# Mutations in a nanobody against a Macro domain-containing protein

The target was a Macro domain-containing protein from Gnathostomata.

Target sequence: DISSMNEKITYVKGDLFACPKTDSLAHCISEDCRMGAGIAVLFKKKFGGVQELLNQQKKSGEVAVLKRDGRYIYYLITKKRASHKPTYENLQKSLEAMKSHCLKNGVTDLSMPRQGNPGS

Starting nanobody, numbered sequentially rather than by an antibody scheme: EVQLVESGGRLVRTGGSLRLSCAASGDIFRIELMGWFRQAPGKEREVVAEIRTGSGSTWHADFVKGRFTISRDNAKNTVYLQMNSLKPEDTAVYYCAAMSPITPTHLRFHWGQGTQVTVSS

Here is the predicted structure of the unmutated complex.
Amino acid sequence: DISSMNEKITYVKGDLFACPKTDSLAHCISEDCRMGAGIAVLFKKKFGGVQELLNQQKKSGEVAVLKRDGRYIYYLITKKRASHKPTYENLQKSLEAMKSHCLKNGVTDLSMPRQGNPGS
Amino acid sequence: EVQLVESGGRLVRTGGSLRLSCAASGDIFRIELMGWFRQAPGKEREVVAEIRTGSGSTWHADFVKGRFTISRDNAKNTVYLQMNSLKPEDTAVYYCAAMSPITPTHLRFHWGQGTQVTVSS
């Protein structure tokens, strides 16, 4: 039900996993890739790859990417440390980087939780 | 759904010009971003230029800045790529792509079938 207009999806067990398994996925993390709270814990458990993400050395406003089971998992880097607050500017920059990667790599569908309002 | 049809690719000489078109049809009013991509044989696909349908803001890759210009005709639902000062390394299949937000949490990307550009010495 998209008419609810809920501004935030704090924890949506099942919704992210109810989308088609062919959809690429996205969520927000910090540069330190701690993934210690919220939906990030589920992404860490399901897809692993913390060292792989750290090796990409992405900064706020960029995107880190894992490829899993024929699809991409996007990690929008919106803040320097897990304890910091993300900025709208960094969220928008990382979303644009993600959209460009999707276009470059033939992604047809992407699903993401509402962790930060992209403004659209 | 959305259909994207590219046209205008052909053989041109080094230093020549060419204009590619991408006609969009179907559920086009949700499209927020369109772009041109290219792929040479044996190489990875790379983004050439993008345009936002609302604001008209554009972006061009550094390797084509000053030579290629993306533009859009809203009345015809068509995006163009004007390519000037063509070089042999611009030889590639050029693809049109578009992005539509289906819901606040679901983005869909649409792709054309490509049009061949060949730049000869």

All structures and binding outcomes were computed, and none was measured experimentally.

## Glu32Asp, Leu33Tyr, Pro104Leu

This mutant scored below the starting design and was dropped. Originally, binder Leu33 in CDR1 grazed target Lys99 and Leu103, Pro104 in CDR3 grazed target Met112, and Glu32 had no steady partner. The mutant had no reliable pose, and those marginal contacts did not explain the decline.

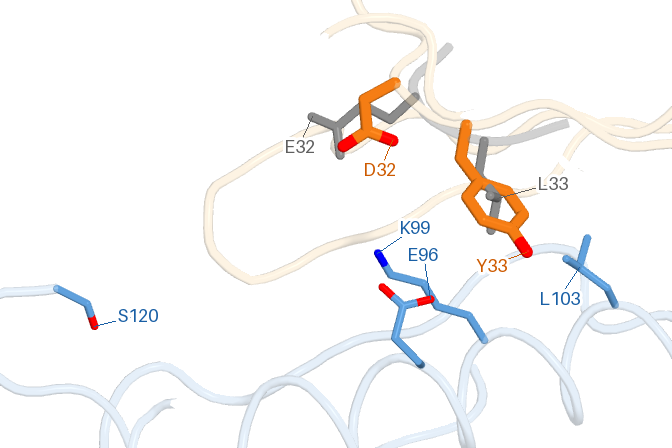
Leu33Tyr and Glu32Asp near target Glu96, Lys99 and Leu103, with old side chains gray, new ones orange and target residues blue. In every panel, a dashed line is a polar contact in that particular model; the discussion ignores those that don't recur across predictions.

## Glu32Asp, Leu33Tyr, Thr105Tyr

Computed binding went up, and this mutant became the running best. Tyr33 packed against Leu103 on the target helix, plausibly because its ring reached further than leucine. Tyr105 kept the backbone hydrogen bond to target Met112 but lost threonine's packing on Met112 and Arg114. Asp32 remained unpartnered, and no mutation could be credited alone.

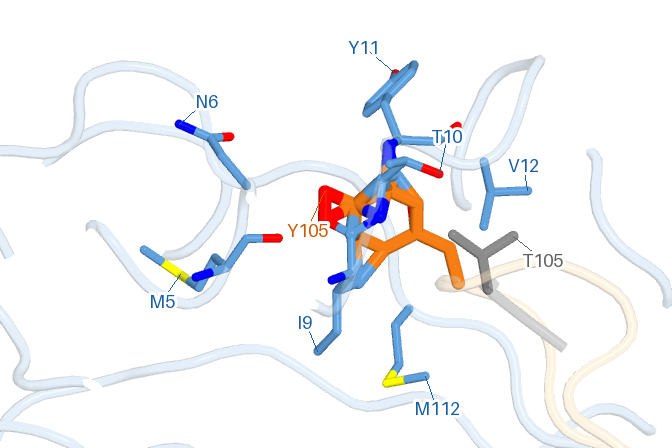
Thr105Tyr near target Tyr11, Val12 and Met112.

## Tyr33Lys, Tyr105Val, Leu107Phe

These mutations were predicted to impair binding severely, leaving no dependable pose. In CDR3, Leu107 had nestled among target Lys99, Leu110 and Met112, with a backbone hydrogen bond to Leu110. Phenylalanine may have been too bulky there, while Lys33 would have brought a like charge near target Lys99.

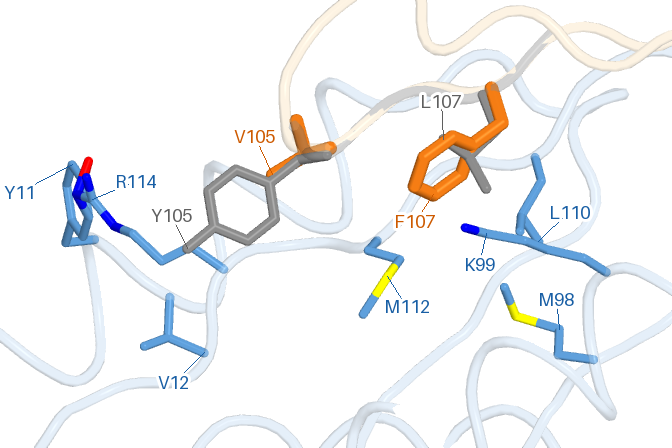
Tyr105Val and Leu107Phe near target Lys99, Leu110 and Met112.

## Tyr33Phe, Tyr105Leu, Leu107Phe

The mutant scored far below the running best and could not be placed with confidence. Binder position 33 stayed aromatic this time, which cast suspicion on the recurring Leu107Phe without isolating it.

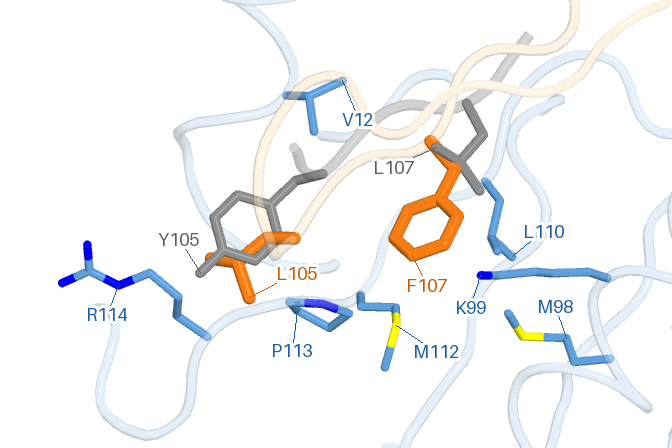
Tyr105Leu and Leu107Phe near target Leu110, Met112 and Arg114.

## Arg52Asn, Met99Ser, Tyr105Thr

Computed binding went up sharply, and all three mutations were carried forward. In CDR2, Asn52 replaced arginine's salt bridge to target Glu96 with a hydrogen bond. The restored Thr105 regained packing on target Met112 and Arg114, and binder Ser99 still touched target Lys99.

Binder Asp32 now formed a salt bridge with that lysine, while Tyr33 shifted from target Leu103 to Glu96 and Lys99. Shortening two long side chains and removing a positive charge may have let CDR1 settle against the helix.

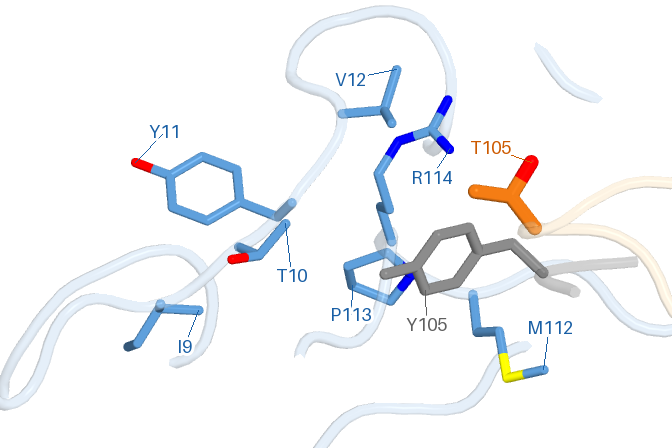
Tyr105Thr near target Met112, Pro113 and Arg114.

## Thr58Ala, Pro101Ile, Pro104Leu

This mutant scored about level with the running best, which was retained. Binder positions 58 and 101 made no steady contact before or after. Leu104 gave up proline's packing on target Arg114 and only brushed Met112, a loss perhaps offset by new packing of Tyr33 on target Leu103 and Arg108 on target Asp109.

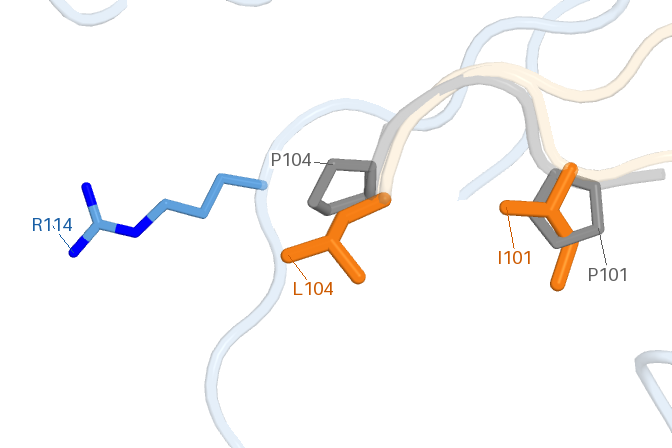
Pro104Leu and Pro101Ile with target Arg114.

## Tyr33Glu, Ala98Arg, His106Asn

By the score, this mutant was far inferior, and its pose was uncertain. Glu33 put an acid where tyrosine had lain against target Glu96, and Arg98 put a long, charged chain near hydrophobic target Leu103. His106 had packed on and hydrogen-bonded to target Asp109, so any of the three could have mattered.

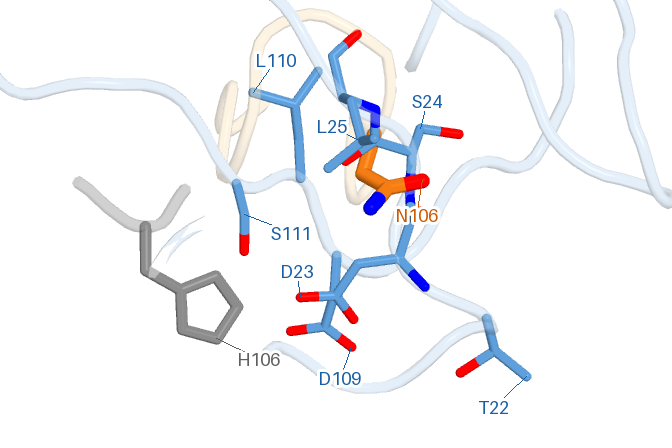
His106Asn, laid onto the earlier design's pose, near target Asp23, Asp109 and Ser111.

## Tyr33Leu, Asn52Arg, Ser99Met

Computed binding went down steeply, with no trustworthy pose. These reversions recreated the starting sequence except for Asp32, suggesting that its salt bridge to target Lys99 depended on one or more of the surrounding mutations.

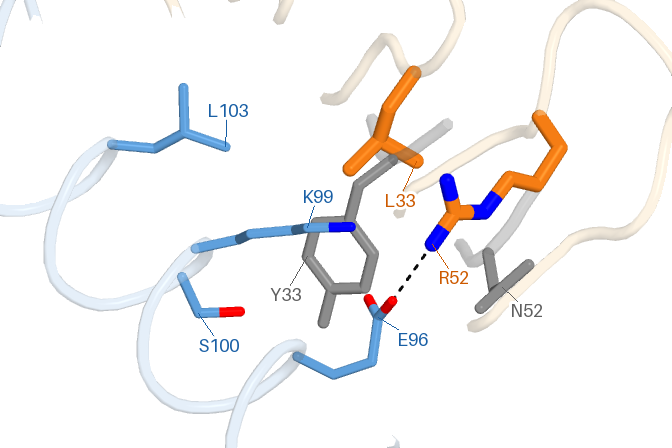
Tyr33Leu and Asn52Arg near target Glu96 and Lys99.

## Tyr33Phe, Ser99Pro, Phe109Ile

The mutant scored far below the running best. Phe33 and Pro99 both gained packing on target Leu103. However, Ile109, while keeping the backbone hydrogen bond to target Thr108, lost phenylalanine's contacts with target Lys99, Cys102 and Val107. The smaller side chain probably underfilled the space between helix and strand.

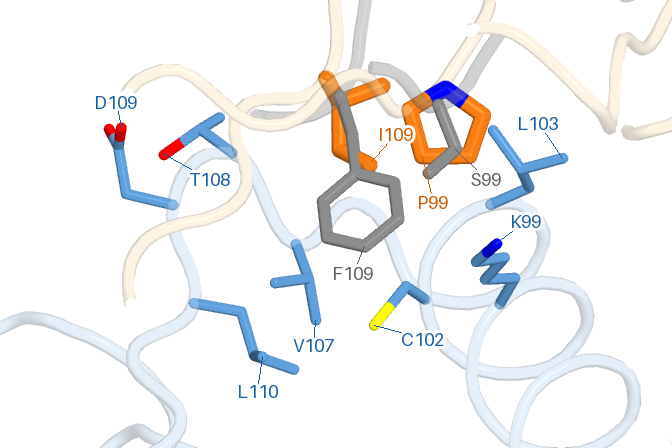
Phe109Ile and Ser99Pro near target Lys99, Cys102, Leu103 and Val107.

## Tyr33Leu, Asn52Lys, Thr53Ile

This combination was predicted to impair binding greatly. Lys52 formed a salt bridge with target Glu96, but Leu33 lost tyrosine's packing there, and binder Ser99 stopped packing on target Lys99. Ile53 had no steady partner. The new charge pair apparently could not compensate for looser packing along the helix.

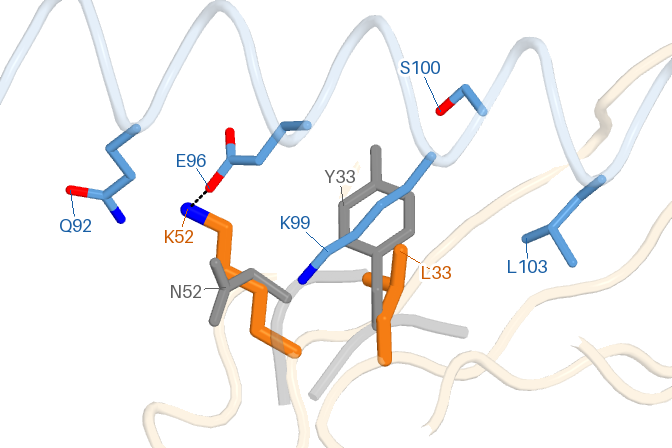
Tyr33Leu and Asn52Lys near target Glu96, Lys99 and Ser100.

## Glu50Ser, Ala98Glu, Thr105Asn

The mutant was inferior to the running best by the score. Ser50, presumably too short, lost glutamate's hydrogen bond and packing with target Ser100. Asn105 added a hydrogen bond to the backbone of target Met112 but gave up packing on Met112 and Arg114. Glu98, like alanine, only grazed target Leu103.

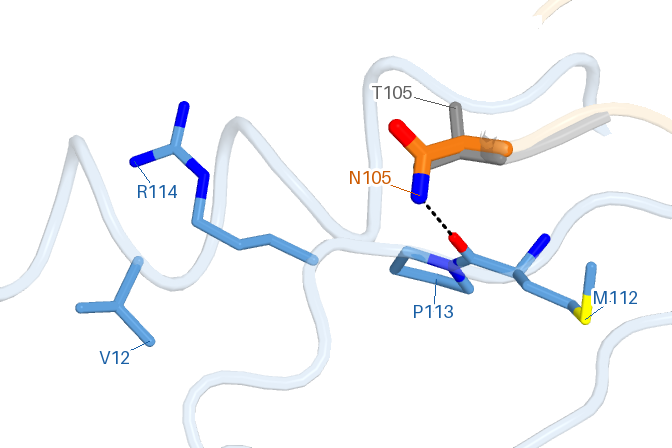
Thr105Asn near target Met112 and Arg114.

## Asp32Glu, Leu107Val, Arg108His

Computed binding dropped far, and no credible pose emerged. Asp32 and Arg108 had formed salt bridges with target Lys99 and Asp109, respectively. Glutamate kept the charge with a longer reach, whereas histidine is shorter than arginine and mostly neutral. Val107 may also have been too short to reproduce leucine's packing.

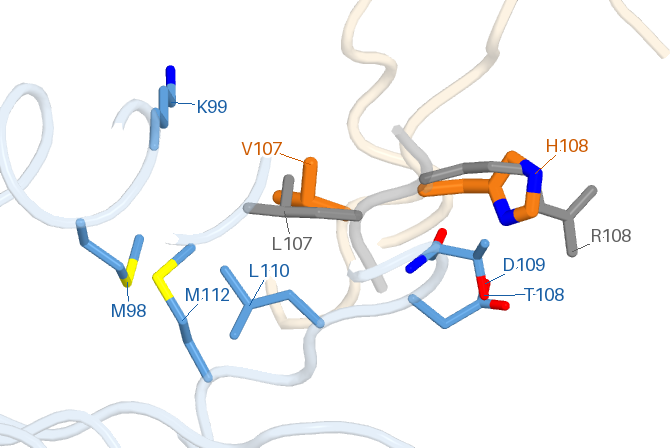
Leu107Val and Arg108His near target Asp109, Leu110 and Met112.

## Tyr33Leu, Glu50Arg, Phe109Leu

This mutant scored far lower and lacked a reliable pose. It removed two aromatic rings that had lain against the target helix and reversed the charge facing target Ser100. Their separate costs could not be resolved.

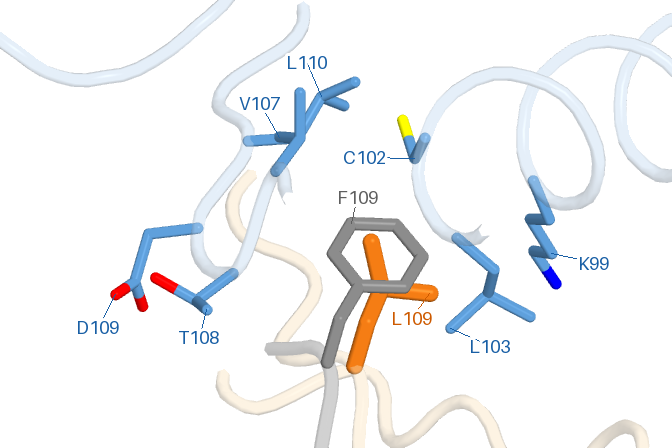
Phe109Leu near target Cys102, Leu103 and Val107.

## Tyr33Gln, Pro104Glu, Thr105Val

The predictions showed heavily impaired binding and no settled pose. Gln33 lacked the ring that had covered target Glu96 and Lys99. Pro104 and Thr105 had both packed on target Arg114, and losing proline's rigidity or threonine's hydroxyl may have disturbed CDR3.

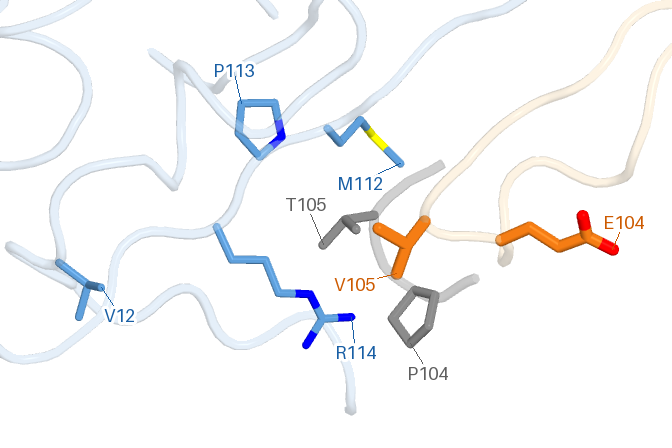
Thr105Val and Pro104Glu near target Met112 and Arg114.

## Tyr33Arg, Glu50Ala, Asn52Ser

The mutant was far inferior by the score and could not be positioned reliably. Ala50 could not keep the side-chain hydrogen bond to target Ser100, Ser52 may have fallen short of target Glu96, and Arg33 risked repulsion from target Lys99.

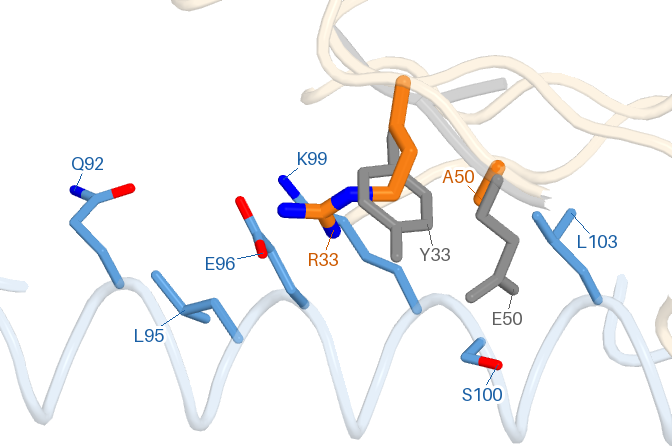
Tyr33Arg and Glu50Ala, laid onto the earlier design's pose, near target Glu96, Lys99 and Ser100.

## Met34Val, Thr53Ile, Thr103Ser

This mutant scored above the running best and replaced it. Val34 only brushed target Leu103, and binder Ile53 and Ser103 made no steady contact. The benefit may have been indirect: neighboring Tyr33 extended its packing to target Ser100 and Leu103, although binder Ala97 lost its packing on that leucine.

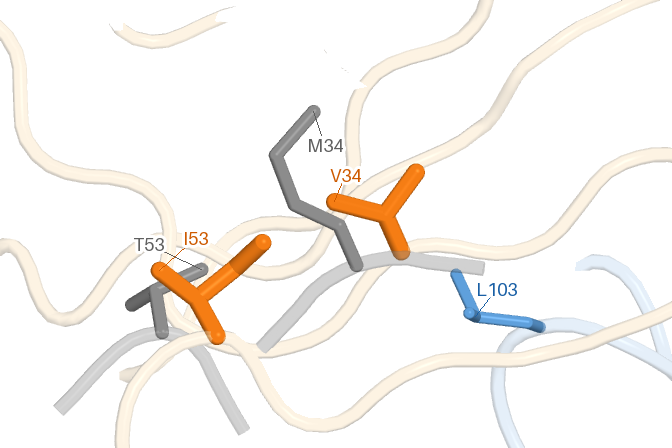
Met34Val and Thr53Ile with target Leu103.

## The final design and what the predictions favored

The last mutant was the best overall and scored far above the start. It carried Glu32Asp, Leu33Tyr, Met34Val, Arg52Asn, Thr53Ile, Met99Ser and Thr103Ser, and its interface was predicted with confidence.

Final sequence: EVQLVESGGRLVRTGGSLRLSCAASGDIFRIDYVGWFRQAPGKEREVVAEINIGSGSTWHADFVKGRFTISRDNAKNTVYLQMNSLKPEDTAVYYCAASSPISPTHLRFHWGQGTQVTVSS

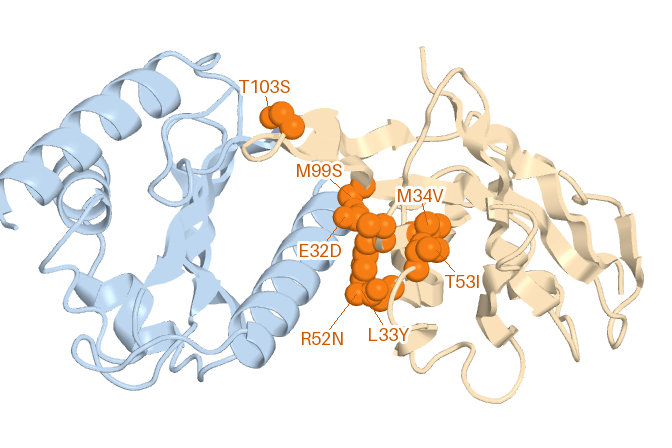
The final complex, with the target pale blue, the binder pale orange and side chains that differ from the start as orange spheres.

The predictions favored a CDR3 running along the target strand, with Thr105, Leu107 and Phe109 making backbone hydrogen bonds to target Met112, Leu110 and Thr108, respectively. Leucine at 107 and an aromatic ring at 109 supplied hydrophobic packing, threonine at 105 reached target Arg114, and polar His106 and positive Arg108 engaged target Asp109.

Against the helix, they favored acidic Asp32 for target Lys99, a broad tyrosine ring at 33, Glu50 for target Ser100, and compact, neutral residues at binder positions 52 and 99. Hydrophobic framework residues Phe37, Val47 and Trp111 together covered target Leu103 and Lys104.

Because mutations came in groups, the cautions remained inferences: the predictions disfavored resizing binder Leu107, replacing Phe109 or Glu50, putting a charge at position 33, and trading close packing for an extra polar bond.